Nanobody designs against Protein C10 from Lygus hesperus

Target sequence: MMSDPSIFTPETARAALNAILEALEQEDNAVKINEAKVGAGNDMLKVMQYVFPLIVQVEMDVIKKFGFTDTREGIIQFTQLIVSLEKEDDIVADLHSQVRGYYLPPVTISNDMGL

Starting nanobody, numbered sequentially along the chain like the target: DVQLVESGGGVVQPGGSLRLSCVASGYTSGVRSMGWYRQAPGKEREKVAHIYHAGQTEYADSAKGRFTISRDESKNTVYLQMNSLRPEDTAAYYCRAINSKEGKGYWGQGTLVTVSS

Backbone model:
């Protein structure tokens, strides 16, 4: 099963993306990522320099459990499969959007709650 | 299981405003994404707006600049503020929540919005 990425189904994609989200939320990772995000603010160069590597490492650690190599090429292959699957599965699309959101600075939309 | 209850729909004149609410209840610990879809008669359900756990938002092109999604985490509630409403916004509006732990999506029952003079 895990040795054949050609069996990468929407259900497997949902599980893999959730595993990435859970790993990002583990205390050690969450503290490091939050500190890097606070330090970078809205400066995209700092986000790319200090935040991206932390998130990429988490993704690499998780996707190897799903049969991808723990390398840049493995991340690219994984991402290409996810992008193709999100066209047919809105839950995969939503979960992938959540992972991508970790790469962006926090955007707080404090709407006027009408009062 | 997650249950979603929408409210705030109604009849409004063109140019008017409405605020929709969606309250999530039940097993919500894995819910990291909530948003709004709509379905006009005879059309497919379409995404309107979503808000994610990290605070990022996404809007359909038809909603940008007129609609704003927001969240009150203390009440497990998301809101859709709809301004400058047009007759083509007439639809049933559905709340959507994604529970990432389950890999499942949930729908509310919907709330009707009618924009007419």
């Amino acid at each position: 099963m895990m040795s054949d990425p050609s069996i990468f189904t929407p259900e497997t994609a949902r599980a893999a993306l959730n595993a990435i989200l859970e790993a990002l939320e583990q205390e050690d990772n969450a503290v490091k990522i939050n500190e890097a995000k606070v330090g970078a603010g809205n400066d995209m160069l700092k986000v790319m320099q200090y935040v991206f590597p932390l998130i990429v490492q988490v993704e690499m650690d998780v996707i190897k459990k799903f049969g991808f190599t723990d390398t840049r090429e493995g991340i690219i292959q994984f991402t290409q499969l996810i992008v193709s699957l999100e066209k047919e599965d809105d839950i995969v699309a939503d979960l992938h959007s959540q992972v991508r959101g970790y790469y962006l600075p926090p955007v707080t939309i404090s709407n006027d709650m009408g009062l | 299981d997650v249950q979603l209850v929408e409210s705030g729909g109604g009849v409004v004149q063109p140019g008017g405003s409405l605020r929709l609410s969606c309250v999530a209840s039940g097993y919500t610990s894995g819910v990291r994404s909530m948003g709004w879809y709509r379905q006009a008669p005879g059309k497919e359900r379409e995404k309107v707006a979503h808000i994610y756990h990290a605070g990022q938002t996404e809007y359909a092109d038809s909603a940008k600049g007129r609609f704003t999604i927001s969240r009150d985490e203390s009440k497990n509630t998301v809101y859709l503020q709809m301004n400058s409403l047009r007759p083509e916004d007439t639809a049933a509006y559905y709340c959507r929540a994604i529970n990432s732990k389950e890999g499942k999506g949930y729908w509310g029952q919907g709330t009707l919005v009618t924009v007419s003079s």

All structures and effects on binding described here are computed predictions, not measurements.

Design 1. The binder substitution Tyr52→Leu, in CDR2, ranks better than the starting nanobody. Tyrosine packs against target Ser97 and Gln98, whereas leucine keeps only Gln98. The pose shifts, and binder Gln56 loses its packing on target Gly101. These losses do not explain the gain, but Leu52 is carried forward.

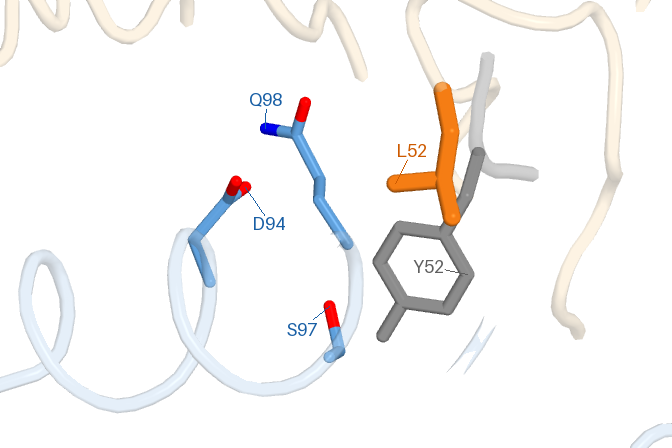
Tyr52→Leu beside target Asp94, Ser97 and Gln98, with the old side chain gray, the new one orange and target residues blue. In every panel, a dashed line is a polar contact in that particular model; the text counts only contacts that most of the models share.

Design 2. Ile98→Leu, in CDR3, ranks far worse than the best design so far. Isoleucine packs against target Ile91 and Asp94, while the leucine variant cannot be placed reliably on the target. The two side chains are isomers, which suggests that shape matters here as well as hydrophobicity.

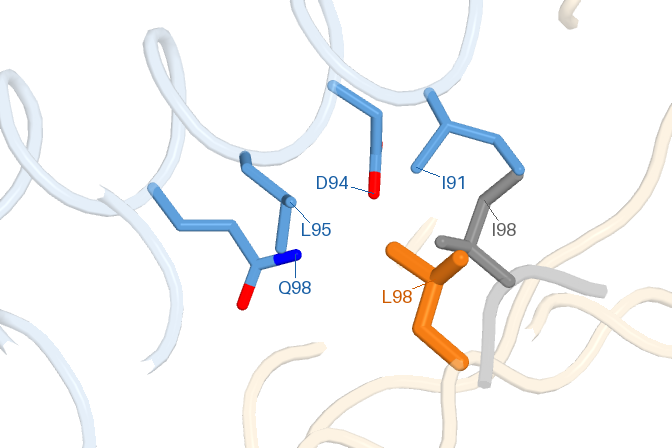
Ile98→Leu near target Ile91, Asp94, Leu95 and Gln98.

Design 3. Together, Leu52→Phe and Tyr59→Trp in CDR2 and Arg96→Asn in CDR3 are predicted to weaken binding greatly. No convincing complex emerges. In the parent, Leu52 rests on target Gln98, Tyr59 makes no consistent contact, and Arg96 forms a salt bridge with target Asp90. Neutral asparagine cannot supply that bridge, a plausible cost, although the three effects cannot be separated.

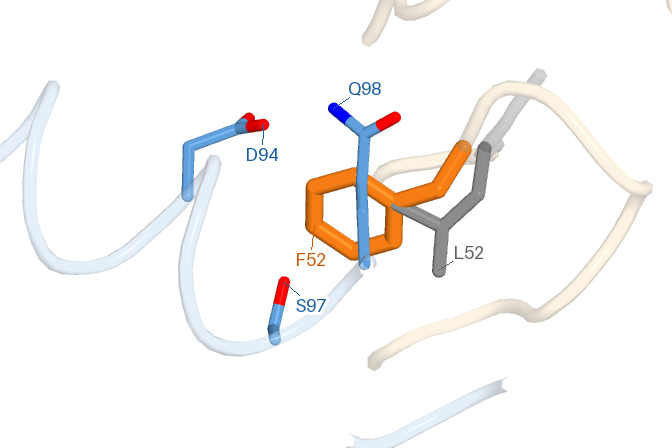
Leu52→Phe overlaid on the earlier pose, with target Asp94, Ser97 and Gln98.

Design 4. For Gln56→Phe, in CDR2, the predicted effect is strongly negative. Glutamine only grazes target Gly101, yet replacing it with an aromatic ring leaves the binding mode uncertain. So light a contact does not account for so large a drop, and Gln56 stays.

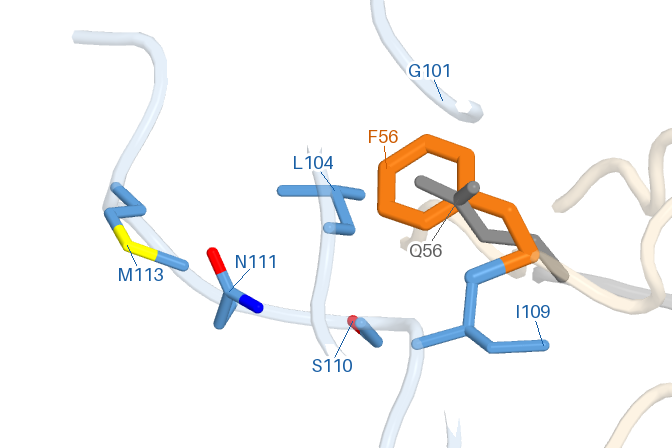
Gln56→Phe with target Gly101, Leu104, Ile109, Ser110, Asn111 and Met113.

Design 5. Ser100→Gly, in CDR3, is predicted to strengthen binding. Serine hydrogen-bonds to target Asn18 and packs against both Asn18 and Leu95; glycine merely brushes them. Meanwhile, binder Arg32 in CDR1 gains packing on Leu95. Removing the side chain may give the loop room or flexibility worth more than the hydrogen bond. Gly100 joins Leu52 in the best design so far.

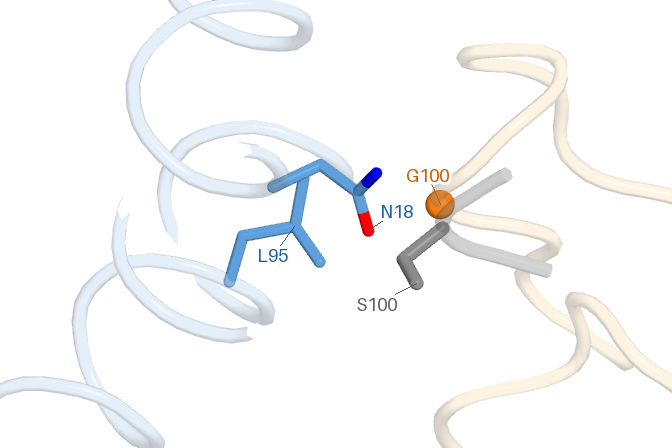
Ser100→Gly beside target Asn18 and Leu95.

Design 6. With Lys101→Arg in CDR3, the nanobody ranks higher. Lysine hardly reaches target Asn18 and Glu22. In a shifted pose, arginine hydrogen-bonds to Asn18, packs against Leu21 and Leu95, and forms a salt bridge with Glu25, taking over the Asn18, Leu21 and Glu25 contacts from binder Arg32. Its long stem and broad, charged tip appear well suited to this partly hydrophobic, partly polar patch. Elsewhere, binder Ser33 gains a backbone hydrogen bond to target Asp94, framework Tyr37 hydrogen-bonds to target Asp90, and Leu52 packs on target Ser97. Arg101 is kept.

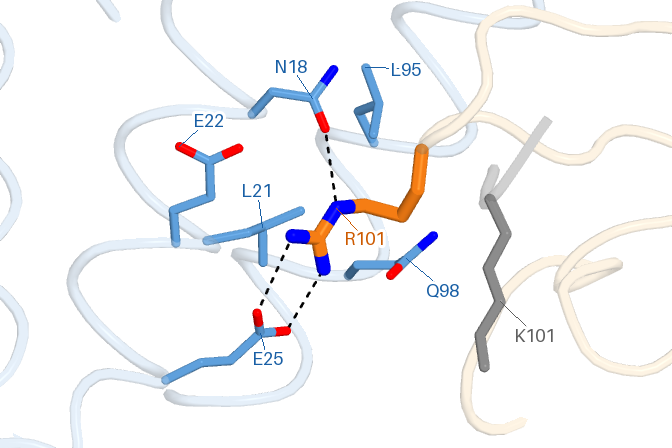
Lys101→Arg, with the old binder overlaid on the new pose, among target Asn18, Leu21, Glu22, Glu25, Leu95 and Gln98.

Design 7. The combination of Arg32→Ser, Leu52→Glu and Arg101→Lys ranks lower than the best design so far. Ser32 replaces packing on target Gln98 with hydrogen bonds to target Asp94 and Gln98. Glu52 stays against target Ser97 and adds a salt bridge to target Arg100. Lys101 retains target Leu21 and Glu25 and bonds to Asn18 through backbone, but loses Leu95. Binder His53, in CDR2, also loses its backbone hydrogen bond and packing with Ser97. These losses may outweigh the new polar contacts and the relief of a repulsion between binder Glu58 and target Glu86.

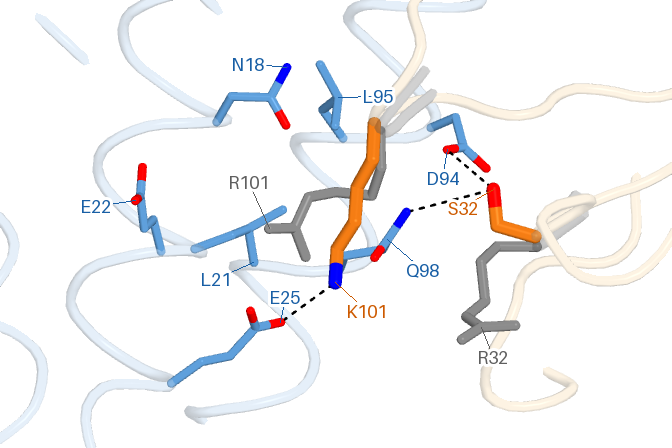
Arg101→Lys and Arg32→Ser with target Asn18, Leu21, Glu22, Glu25, Asp94, Leu95 and Gln98.

Design 8. Ser33→Ala, Leu52→Asn and Ile98→Tyr together rank far lower, and the model settles on no dependable pose. Alanine lacks the hydroxyl that Ser33 offers target Asp94. Asparagine puts a polar group where Leu52 packs on target Ser97, and tyrosine may be too bulky for the space Ile98 fills against target Asp90, Ile91 and Asp94. Any of these could contribute.

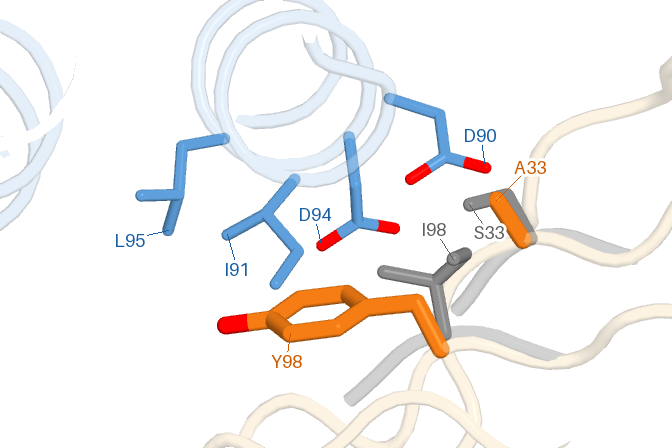
Ile98→Tyr and Ser33→Ala overlaid on the earlier pose, with target Asp90, Ile91, Asp94 and Leu95.

Design 9. Ile98→Leu, now made alongside Gly100 and Arg101, is predicted to weaken binding. Leucine keeps the packing on target Asp90 and Asp94 but loses target Ile91. Ile91 is the hydrophobic partner in that group, so its loss is a likely reason for the decline. Ile98 stays.

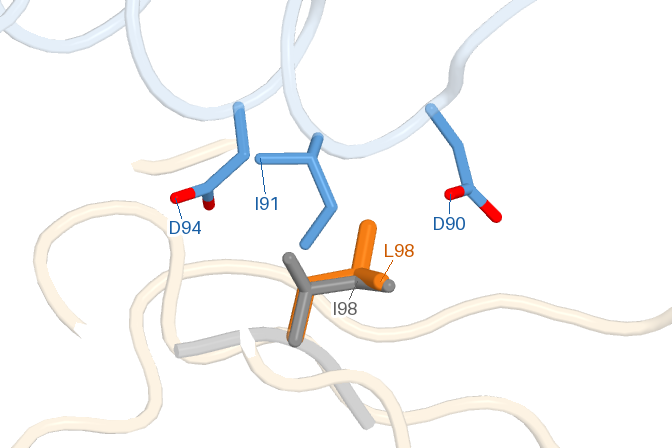
Ile98→Leu against target Asp90, Ile91 and Asp94.

Design 10. The charge reversal Arg96→Glu ranks far worse, with no trustworthy placement of the binder. It removes the salt bridge to target Asp90 and would set one carboxylate opposite another. Because the substitution is made alone, it supports the inference that this position needs a positive charge.

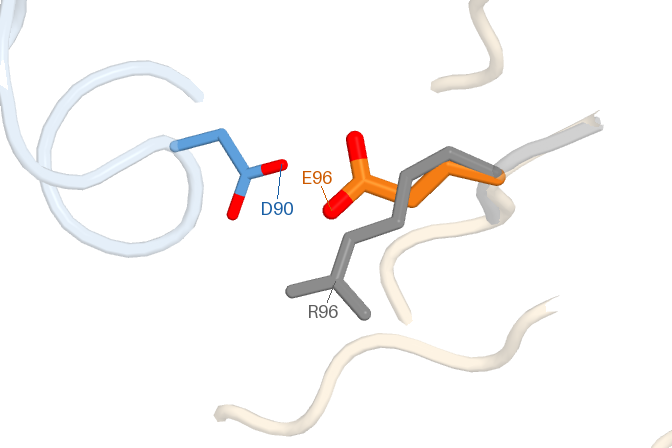
Arg96→Glu overlaid on the earlier pose beside target Asp90.

Design 11. For Leu52→Tyr, Gln56→Phe and Ile98→Leu together, the predicted effect is positive. The restored Tyr52 extends its packing from target Ser97 to Ala93 and Asp94. Where Gln56 only skims target Ser97 and Leu104, Phe56 packs against both and against target Arg100. Leu98 holds target Asp90, Ile91 and Asp94, as isoleucine did. Binder Ser33 loses its backbone hydrogen bond to Asp94, and binder Glu58 no longer sits close to the like charge of target Glu86.

The two rings plausibly help by covering more of the target's surface, though no single substitution can be credited. Phe56 and Leu98 each ranked lower when introduced alone into earlier designs, so their value seems to depend on the surrounding residues. All three are carried forward.

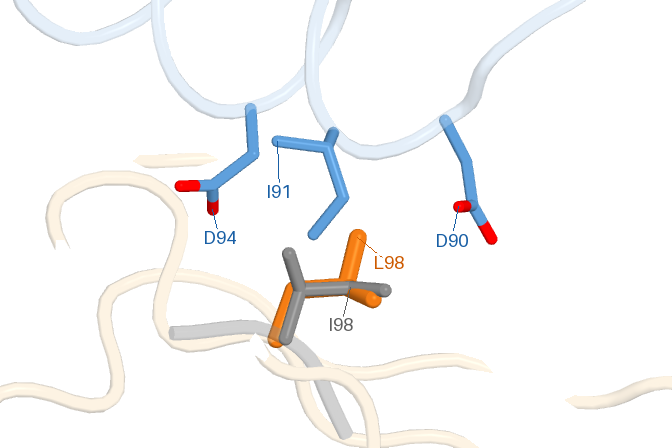
Ile98→Leu next to target Asp90, Ile91 and Asp94.

Design 12. Gly100→Arg is predicted to weaken binding sharply. Glycine makes a backbone hydrogen bond to target Asp94, whereas the arginine variant yields no credible complex. Although a positive charge might seem to suit the nearby aspartate, there is probably too little room for so long a side chain.

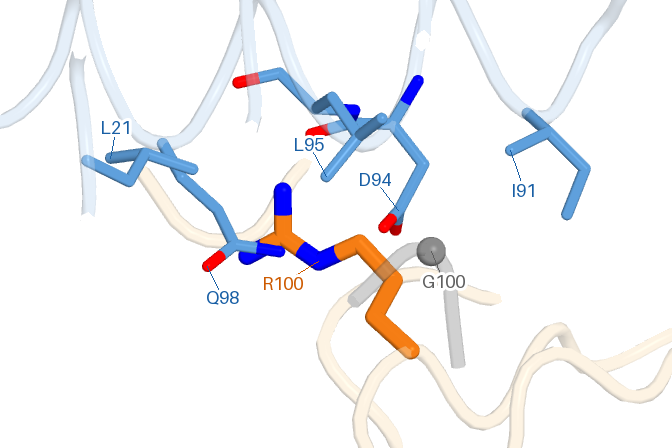
Gly100→Arg overlaid on the earlier pose, among target Leu21, Ile91, Asp94, Leu95 and Gln98.

Design 13. Gly100→Asp ranks far below the best design so far. Aspartate packs against target Ile91, Asp94 and Leu95, and hydrogen-bonds to target Gln98 and the Leu95 backbone. However, its negative charge lies close to Asp94, to which glycine made a backbone hydrogen bond. The pose shifts, binder His53 loses its packing on target Ser97 and Gln98, and binder Arg101 loses Leu95. Repulsion and crowding probably cost more than the added contacts provide.

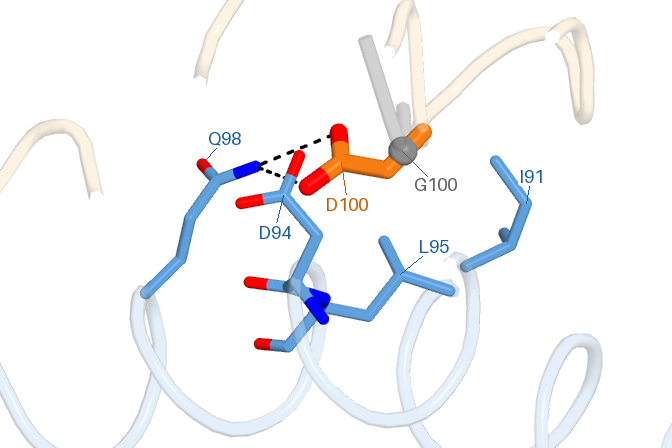
Gly100→Asp with target Ile91, Asp94, Leu95 and Gln98.

Design 14. Combining His53→Arg, Leu98→Ile and Arg101→Lys has a large negative predicted effect. In a shifted pose, Arg53 leaves the histidine's partners, target Ser97 and Gln98, for a salt bridge with target Glu25. Ile98 misses target Asp90, and Lys101 exchanges all of arginine's contacts for a salt bridge to target Glu22. Binder Arg32 moves from Gln98 back to target Asn18, Leu21 and Glu25, while Tyr37 loses Asp90 and Tyr52 loses target Ala93. The new salt bridges apparently fail to compensate for the looser hold around target residues 90–98.

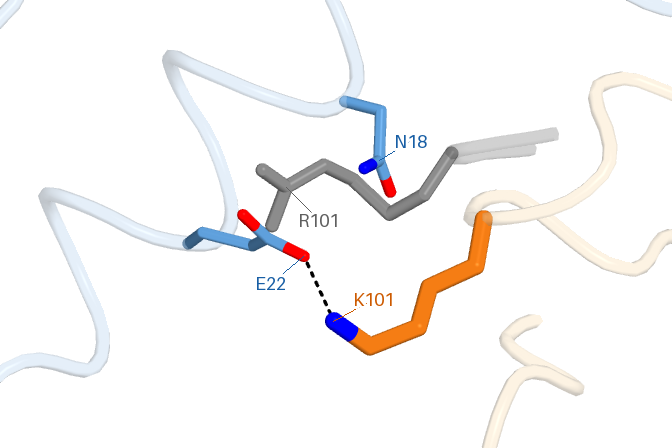
Arg101→Lys, with the old binder overlaid on the new pose, near target Asn18 and Glu22.

Design 15. Lys104→Arg, in CDR3, leaves the ranking essentially unchanged. Both side chains make only glancing contact with target Ile91, consistent with a peripheral position where one positive residue serves as well as the other. Lys104 is retained.

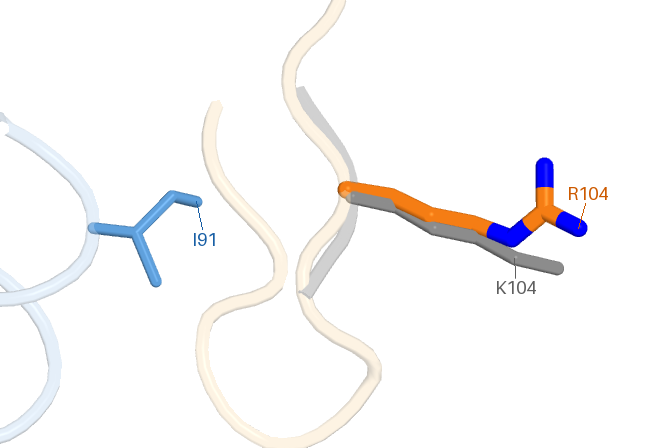
Lys104→Arg near target Ile91.

Design 16. With Tyr52→Val, predicted binding is much weaker. The short valine keeps target Ser97 but loses Ala93 and Asp94, and binder Phe56 also loses its packing on Ser97. Binder Ser33 gains packing and a backbone hydrogen bond with Asp94, without making up the difference. In this background, the tyrosine ring seems both to cover the target helix and to help position Phe56.

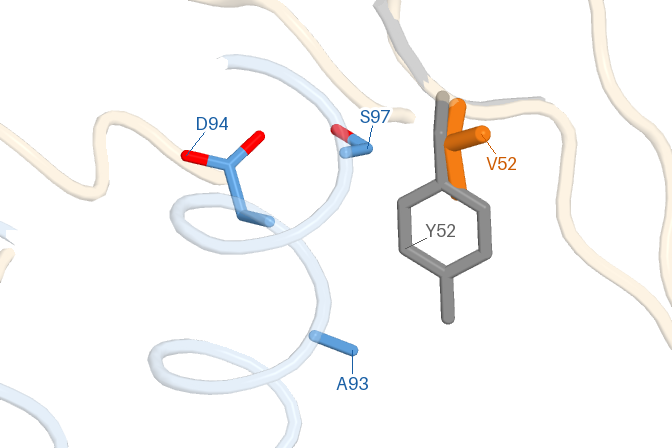
Tyr52→Val against target Ala93, Asp94 and Ser97.

Design 17. His53→Arg and Leu98→Ile, this time with Gly105→Ala in CDR3, rank far worse. Ala105 packs on target Ile91, which glycine scarcely meets. However, Arg53 again trades target Ser97 and Gln98 for Glu25, and Ile98 loses target Asp90. As the pose shifts, binder Arg32 leaves Gln98 for target Leu21 and Glu25, Tyr37 loses Asp90, and Tyr52 loses target Ala93 while gaining Gln98. The resemblance to design 14 points toward the two shared substitutions, without isolating either.

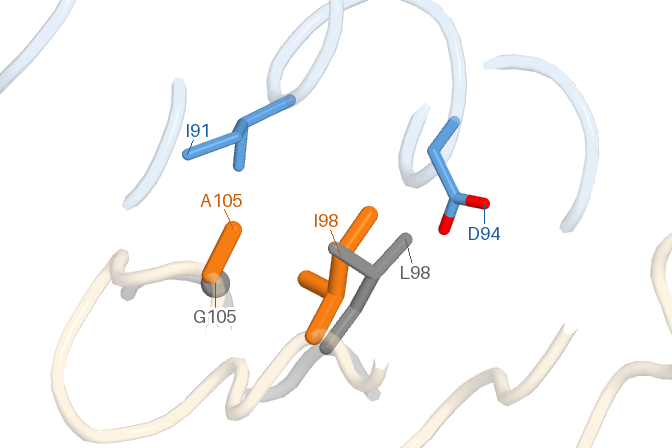
Leu98→Ile and Gly105→Ala, with the old binder overlaid on the new pose, beside target Ile91 and Asp94.

Design 18. His53→Ser, Arg96→Tyr and Arg101→Leu are together predicted to weaken binding greatly, and the pose is left unresolved. Serine lacks the ring that His53 packs against target Ser97 and Gln98. Replacing both arginines removes the charges that pair with target Asp90 and Glu25. The individual costs are unknown, but the outcome agrees with the sensitivity of position 96 in design 10.

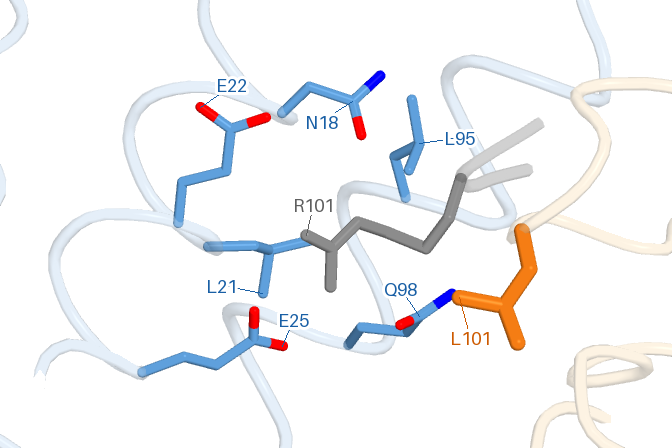
Arg101→Leu overlaid on the earlier pose, with target Asn18, Leu21, Glu22, Glu25, Leu95 and Gln98.

The best design overall is design 11, which ranks far above the starting nanobody and has a confidently predicted interface. It carries Gln56→Phe, Ile98→Leu, Ser100→Gly and Lys101→Arg, with position 52 back to its original tyrosine.

Final sequence: DVQLVESGGGVVQPGGSLRLSCVASGYTSGVRSMGWYRQAPGKEREKVAHIYHAGFTEYADSAKGRFTISRDESKNTVYLQMNSLRPEDTAAYYCRALNGREGKGYWGQGTLVTVSS

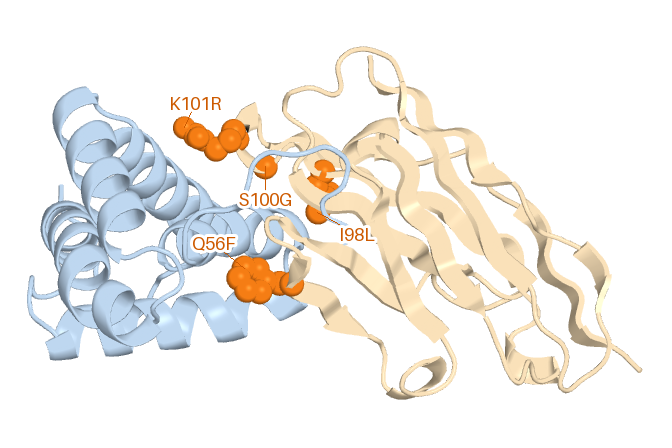
The final complex, with the target pale blue, the binder pale orange and side chains that differ from the start as orange spheres.

The predictions favor a binder that covers the helical stretch from target Asp90 to Gln98 and reaches across to Asn18, Leu21 and Glu25. Two binder arginines complement the acidic surface: Arg96 pairs with Asp90, and Arg101 pairs with Glu25 while hydrogen-bonding to Asn18 and packing on Leu21, Leu95 and Gln98. The hydroxyl-bearing binder residues Tyr37 and Ser33 hydrogen-bond to Asp90 and Asp94, respectively. Binder position 100 does best as glycine, with its backbone bonded to Asp94.

For packing, the predictions favor rings in CDR2: binder Tyr52 over target Ala93, Asp94 and Ser97, His53 on target Ser97 and Gln98, and Phe56 against target Ser97, Arg100 and Leu104. Binder position 98 suits an aliphatic side chain that reaches target Ile91. Leucine there is favored only in the design that also has Tyr52 and Phe56, so these three are best treated as a set.

The changes to avoid in the binder are a negative charge at 96, a bulky or acidic residue at 100, and shrinking Tyr52 to valine beside Phe56. Combinations that gain salt bridges at the expense of His53's contact with target Ser97 also rank lower.